# Side-chain replacements in a minibinder against a phospholipase D-like domain-containing protein

## Starting design

The starting design is a helical minibinder of 71 residues that lays its first two helices against the target, a phospholipase D-like domain-containing protein. All structures and binding effects described here are computational predictions, not experimental measurements.

Target sequence: MRPVLQSRDIWTHGGGWPLPDLLRSALASLLLLGEHHRPAYFASPWITDFDLFDNRFRDFAALFPGLAEQPWIRFSDYLSVLSTKLDVRLLTTDNDRSGAFMSIPALKHVSRVSYRLGDSKFHEKGILAPTFYIEGSMNITHHGVRVRGEKVVYHSVVGNGVPPKIAAAYLEFDRHWKTLA

Starting binder sequence: EKLSTRKTDKVFFKVLRKILRKPWRALQNGMDPEKAFKEAQKDFIPLHEAFLANFDASNDEDDELEEALEQ

Here is the predicted structure of the unmutated complex.
Amino acid sequence: MRPVLQSRDIWTHGGGWPLPDLLRSALASLLLLGEHHRPAYFASPWITDFDLFDNRFRDFAALFPGLAEQPWIRFSDYLSVLSTKLDVRLLTTDNDRSGAFMSIPALKHVSRVSYRLGDSKFHEKGILAPTFYIEGSMNITHHGVRVRGEKVVYHSVVGNGVPPKIAAAYLEFDRHWKTLA
Amino acid sequence: EKLSTRKTDKVFFKVLRKILRKPWRALQNGMDPEKAFKEAQKDFIPLHEAFLANFDASNDEDDELEEALEQ
């Protein structure tokens, strides 16, 4: 089957939090849709931890069995589990909050979670994964992912292979990643 | 002015939560973790396909989509 890209504009309408259920669904789907050979990129000028999945009723325990008793699955916990399936690459800026995030015990010394620091002209923005791409400027804050500006574009990948838009995005993210080594 | 969150995104996440509860109960009853995860994948695949088939649906179409996703 040829890969098909489905895209949707997600408007803030003056708010900043248009993504919560869609993001959670995209991240859970990434874990559930099998094995991936490409990395996941999280590109944001700020990256902090936050409560990602509400597990007080154990709704997500089967997805995170080593964390089944935690009332919340944090973003850092999610990235640690995701890194058992693919390389996790964080692109951020040199700031105290992002630095503290990298030192969180769940991420410390996890070999498949890497980060690199861009400058203030940091152009690659969003979340790029094998099964979805959220294109646009955002901050990963202690309250969750806040969209900067008016919108992001959410891309979902249908079928096998790599749609041209996703392939082009990986070329740009990979190029930027390599320059920051 | 209403928030931009789509009804279909909320329904998809609601059903996702439902399909994960069964494999959790199976884990508590001694099912192998890999087997429980594969059961979750099996139930998830048609949900994901239904969501993607309706990905660009307008909010006006959300009620029809909600019925399809809850099947």

Along helix 1, binder D9 forms a salt bridge with target R8, binder F12 and F13 meet the target helix bearing S25, and binder R17 and R21 pair with target D59. Binder L20, P23, W24 and L27 cover the area around target F60, A61 and A62. On helix 2, binder F37, Q41, F44 and H48 line the patch around target L32 and L33, while binder L52 and F55 reach the region of target Q6 and Y154 to V158.

Each design is made from and compared with the baseline, meaning the best design so far. The starting design is the first baseline.

## F12G

The predicted effect of F12G is strongly unfavorable for binding. In the baseline, the ring of binder F12 rests on target S25; with glycine, the binder cannot be placed reliably. Glycine removes the side chain and tends to destabilize helices, and either effect could contribute. The baseline keeps F12.

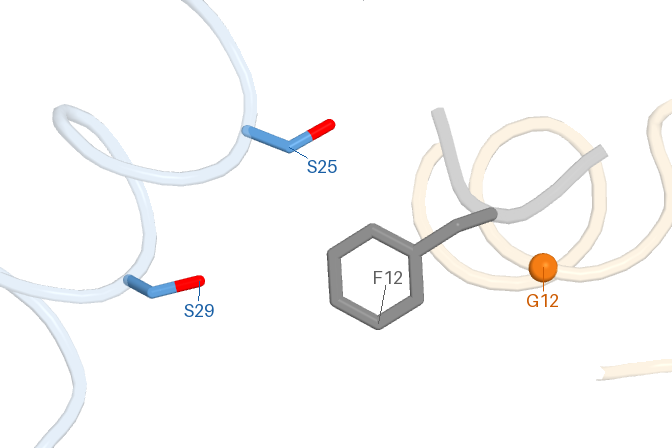
Binder F12G is overlaid on the baseline pose near target S25 and S29, with the old side chain gray, the new residue orange and target residues blue. The close-ups each come from a single predicted structure, whose polar contacts are dashed; a bond that most other predictions lack is treated as absent in the text.

## L16Q + L52T

L16Q + L52T is judged a large loss for modelled binding. Binder L16, on helix 1, grazes target A28 and L32. Binder L52, on helix 2, lies against target V158 and hydrogen-bonds through its backbone to target Q6. The variant has no dependable pose. Both replacements make a nonpolar site more polar, but their effects cannot be separated, and neither is retained.

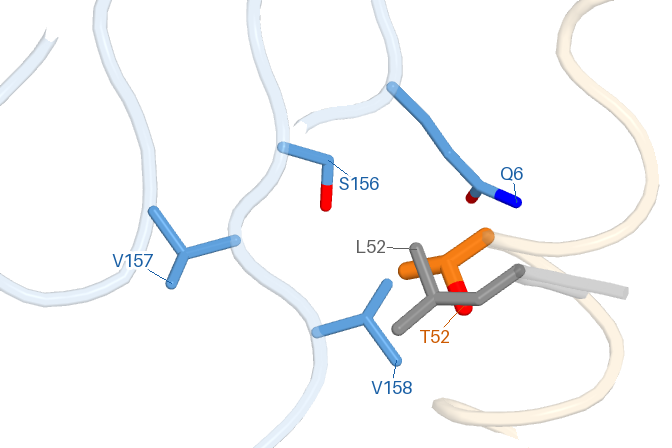
Binder L52T is overlaid on the baseline pose beside target Q6, S156, V157 and V158.

## D9N + F13W

It would seem that D9N + F13W leaves predicted affinity lower. Binder D9 pairs with target R8 and touches target L22, while binder F13 sits among target R24, S25, F53 and F60. Asparagine lacks the charge for a salt bridge and tryptophan needs more room, but the variant's placement is too uncertain to show which matters. The baseline is unchanged.

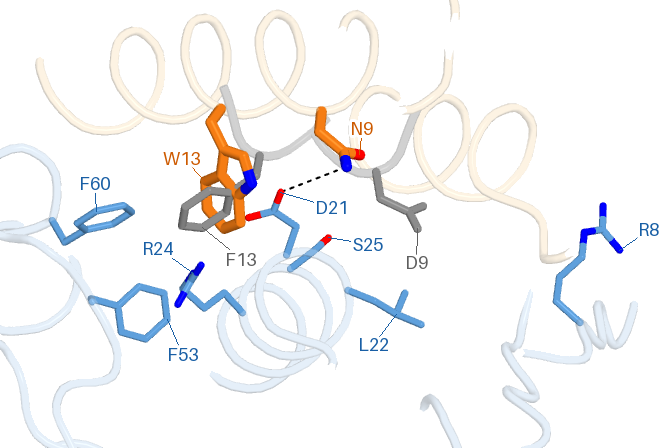
Binder D9N and F13W are shown with target R8, L22, R24, S25, F53 and F60.

## Q41L + L52N

For Q41L + L52N, computed affinity is far lower than that of the baseline. Binder Q41, on helix 2, touches target L32 and hydrogen-bonds to its backbone, a bond that a leucine side chain cannot make. Asparagine at binder position 52 puts an amide where leucine meets the nonpolar target V158. No trustworthy pose emerges, and either replacement could be responsible. Both are dropped.

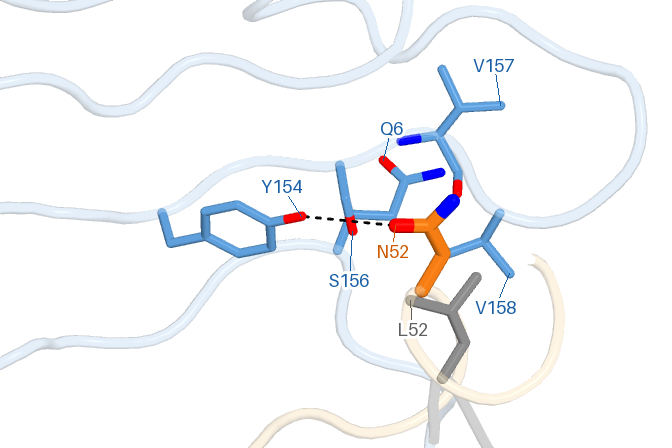
Binder L52N is shown near target Q6, Y154, S156, V157 and V158.

## D9F

When the binder is modified through D9F, its predicted affinity rises sharply. This helix 1 position gives up its salt bridge with target R8, and the new ring lies across target D21, L22 and S25. Broad packing is probably worth more here than the charge pair, and removing an acid near target D21 may also help.

Elsewhere, binder T5 gains a hydrogen bond to target R8 and binder L52 reaches target S156, although some contacts lapse, including that of binder F13 with target F53. This design becomes the baseline.

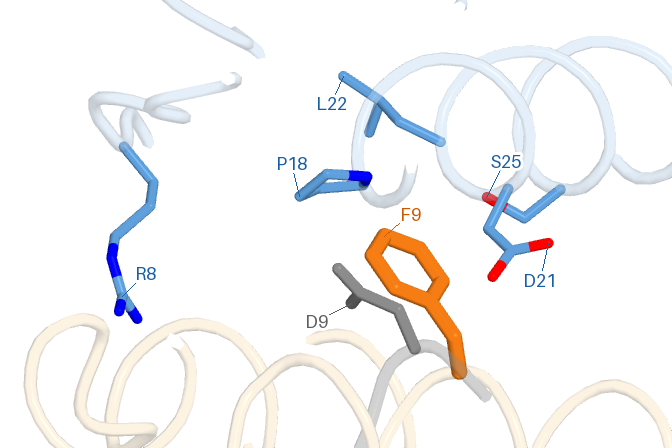
Binder D9F is shown with target R8, P18, D21, L22 and S25.

## F12H

Due to F12H, the modelled interaction is severely undermined. Binder H12 hydrogen-bonds to target S25 in place of the phenylalanine packing, and binder F9 loses touch with the same serine. Together with the glycine result, this suggests that the site prefers a large nonpolar face, even with a polar partner available. The D9F baseline stands.

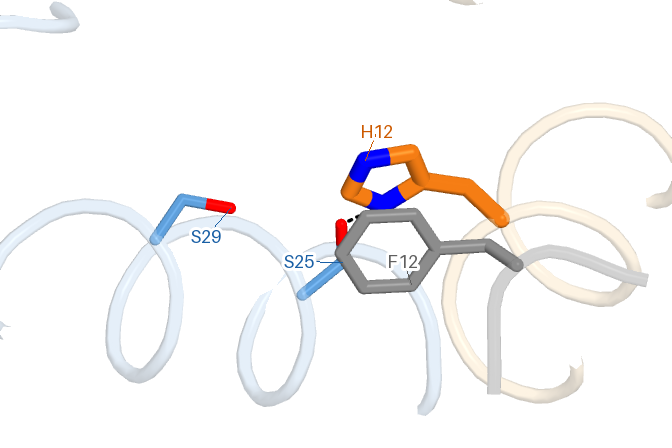
Binder F12H is shown beside target S25 and S29.

## F44W + D60W

The computed effect of F44W + D60W is highly unfavorable for binding. Binder F44, on helix 2, nestles against target S29, L32 and L33, and binder D60, on helix 3, forms a salt bridge with target R8. The variant cannot be positioned with confidence. Crowding at the first site and loss of charge at the second are both plausible causes, and neither replacement is kept.

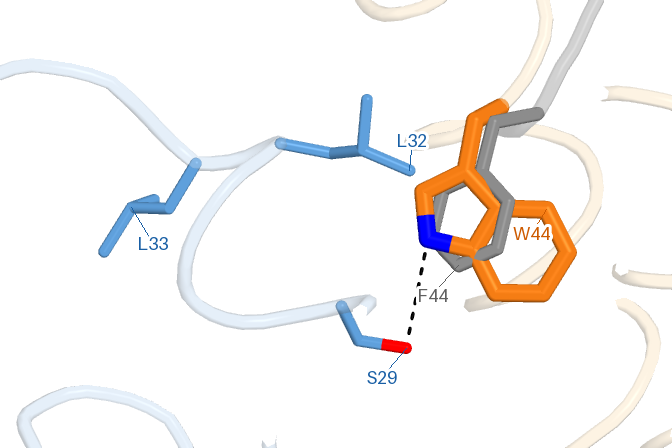
Binder F44W is shown with target S29, L32 and L33.

## H48V + N59D

H48V + N59D amounts to a major loss for predicted binding. Binder H48, on helix 2, leans on target L33, whereas binder N59, in a loop, only brushes target R8. Valine is shorter than histidine and branches close to the backbone, which may suit this helical site poorly. With paired replacements and no reliable pose, the cause remains open. The baseline stays as it is.

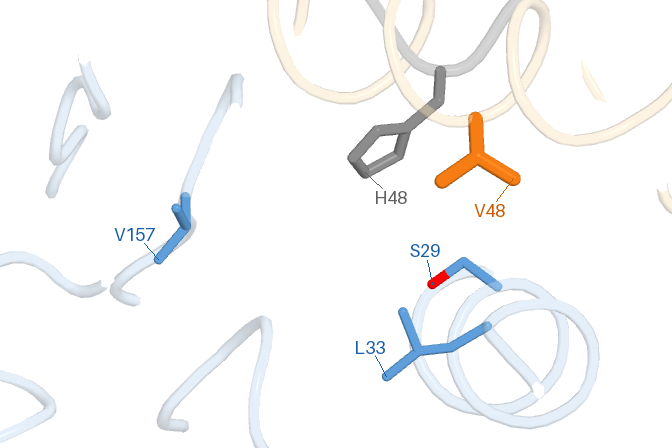
Binder H48V is shown near target S29, L33 and V157.

## F13L

F13L appears to leave predicted affinity about where it was. Binder F13 contacts target R24, S25 and F60; in a shifted pose, the leucine contacts target D21 and R24. Binder R17 picks up target F60, while binder F55 parts from target I10. The gains and losses may roughly cancel, suggesting that a ring is not essential here. Without a clear advantage for leucine, the baseline keeps F13.

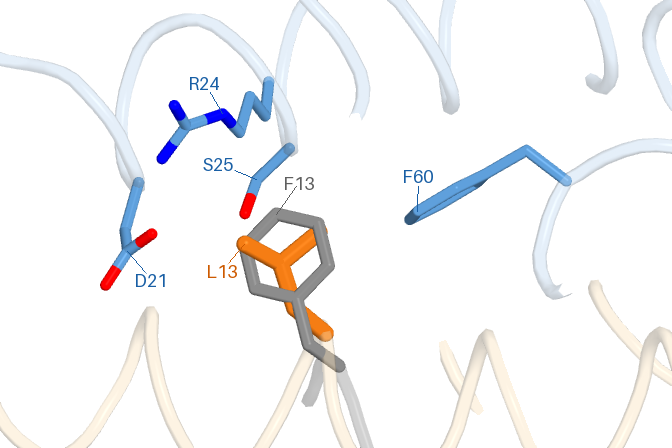
Binder F13L is shown with target D21, R24, S25 and F60.

## F13W

With F13W as the only replacement, computed affinity is far below that of the baseline. The tryptophan retains contact with target R24, S25 and F60 and adds target F53. Farther away, however, binder L52 leaves target S156, binder F55 leaves target I10, and binder S58 loses a hydrogen bond to target R8. The larger ring may be hard to accommodate, but similar distant losses accompany F13L, so the contacts alone do not explain the drop. The replacement is not retained.

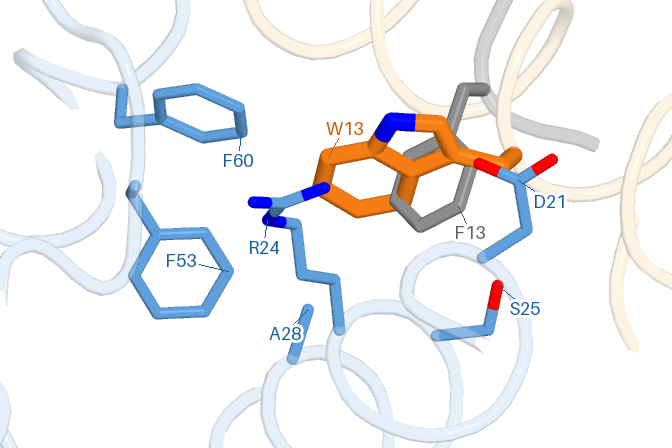
Binder F13W is shown among target D21, R24, S25, A28, F53 and F60.

## F12L + E49Y

When the binder is altered through F12L + E49Y, its expected affinity falls steeply. Leucine at binder position 12 still meets target S25, and binder Y49, on helix 2, settles against target V158, which the glutamate hardly reaches. Binder F9 and F13, though, both lose target S25. A preference for phenylalanine at position 12 would fit the glycine and histidine results, but the tyrosine may also carry a cost. Neither replacement goes forward.

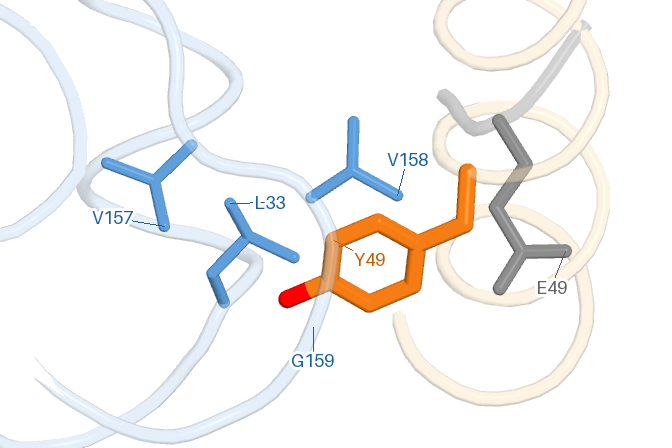
Binder E49Y is shown near target L33, V157, V158 and G159.

## F9A

Owing to F9A, the predicted interaction is greatly weakened. Binder F9 spans target D21, L22 and S25, whereas alanine reaches only D21. Alanine is also uncharged, so the benefit of D9F probably depends on the ring's packing and not merely on removal of the acid. F9 remains in the baseline.

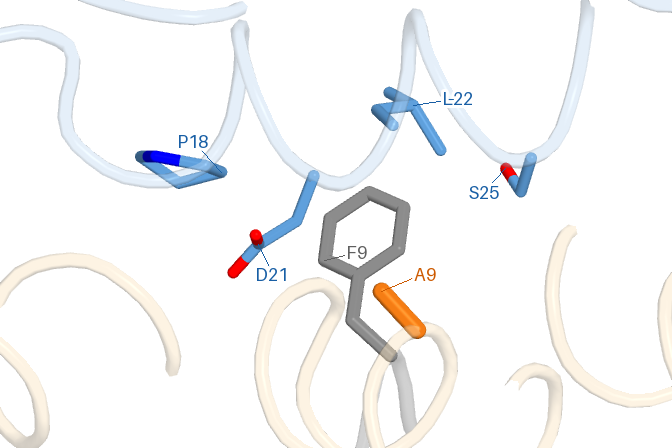
Binder F9A is shown with target P18, D21, L22 and S25.

## R6Y

The modelled effect of R6Y is unfavorable for binding. Binder R6, early in helix 1, lies against target W17 in the baseline. Tyrosine gives up that contact and only skims target P20, and the pose shifts. A long, flexible, positively charged side chain may suit the target's tryptophan ring better. The baseline keeps R6.

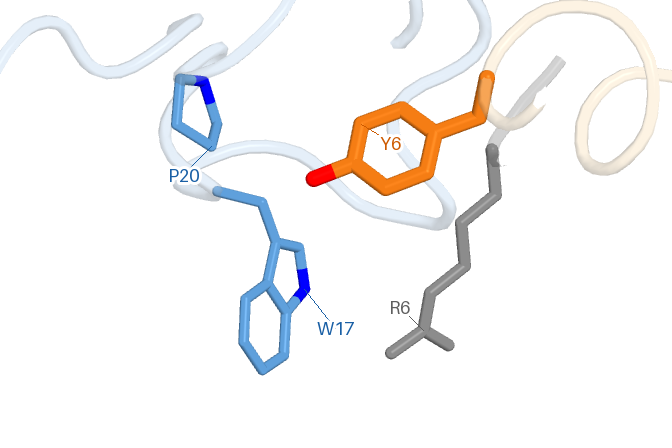
Binder R6Y is shown beside target W17 and P20.

## P23M + F37L

P23M + F37L counts as a gain for predicted binding. Each site keeps its partner: binder position 23 touches target A62, and binder position 37 touches target L32. Around them, binder L20 moves from target A62 to target L32, binder W24 gains target P65, and binder L27 gains target A62. The hydrogen bond from binder T5 to target R8 is lost.

Replacing proline may regularize helix 1, and the smaller leucine may let neighboring side chains settle, but neither replacement is tested alone. Both join D9F in the new baseline.

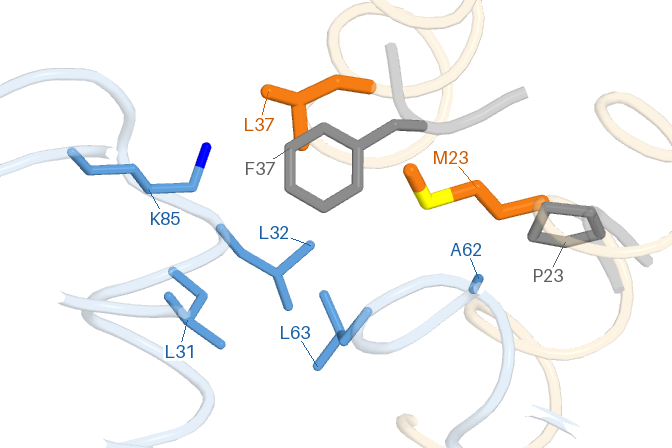
Binder P23M and F37L are shown with target L31, L32, A62, L63 and K85.

## R6K + L20A

R6K + L20A seems to leave computed affinity lower. Lysine at binder position 6 preserves the contact with target W17. Binder L20, on helix 1, fits against target L32, F60 and L63, whereas alanine makes only glancing contact with target D59, F60, A62 and L63. The pose shifts, separating binder W24 from target P65 and binder L37 from target L32. An underfilled hydrophobic patch is a likely cause, though a cost from lysine cannot be excluded. Neither replacement is kept.

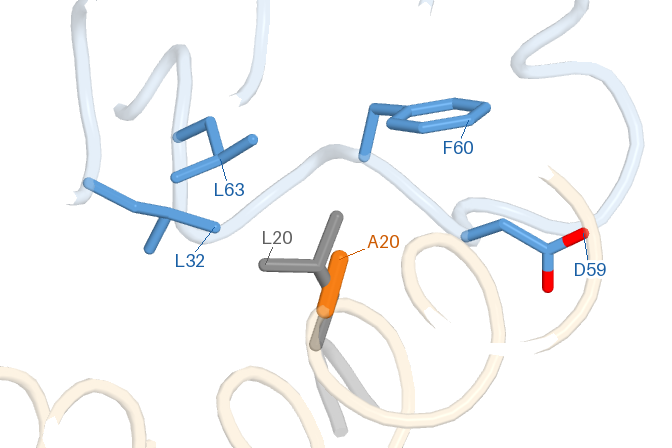
Binder L20A is shown with target L32, D59, F60 and L63.

## Final design: D9F + P23M + F37L

The best design overall carries D9F + P23M + F37L. It is predicted to bind far better than the starting design, and its interface is modelled with confidence.

Final binder sequence: EKLSTRKTFKVFFKVLRKILRKMWRALQNGMDPEKALKEAQKDFIPLHEAFLANFDASNDEDDELEEALEQ

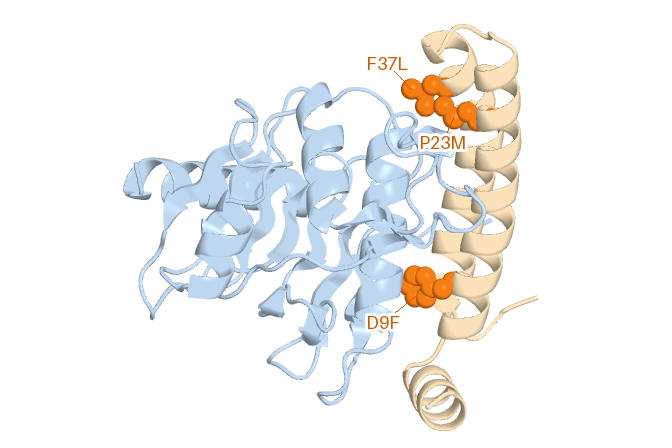
The whole final complex is shown with the target pale blue, the binder pale orange and the side chains that differ from the start as orange spheres.

## What the target wants from a binder

The predictions favor broad nonpolar side chains against the target helix that runs through D21 to S25. The clearest evidence is for phenylalanine at binder positions 9 and 12, while position 13 accepts phenylalanine or leucine. Methionine at binder position 23 and leucine at 37 are favored as a pair, facing target A62 and L32.

Paired replacements give less direct support for keeping binder L20 against target L32, F60 and L63, binder Q41 bonded to the backbone of target L32, binder F44 against target S29, L32 and L33, and binder L52 against target V4 and S156. The modelled interface also includes untested contacts: salt bridges from binder R17 and R21 to target D59, binder W24 around target A61 and P65, and binder F55 on target R8, I10 and Y154.

On the binder, the predictions disfavor aspartate or alanine at position 9, glycine or histidine at 12, tryptophan at 13, and tyrosine in place of the R6 that meets target W17. At positions 9 and 12, they favor a well-fitted ring even over a salt bridge or a hydrogen bond.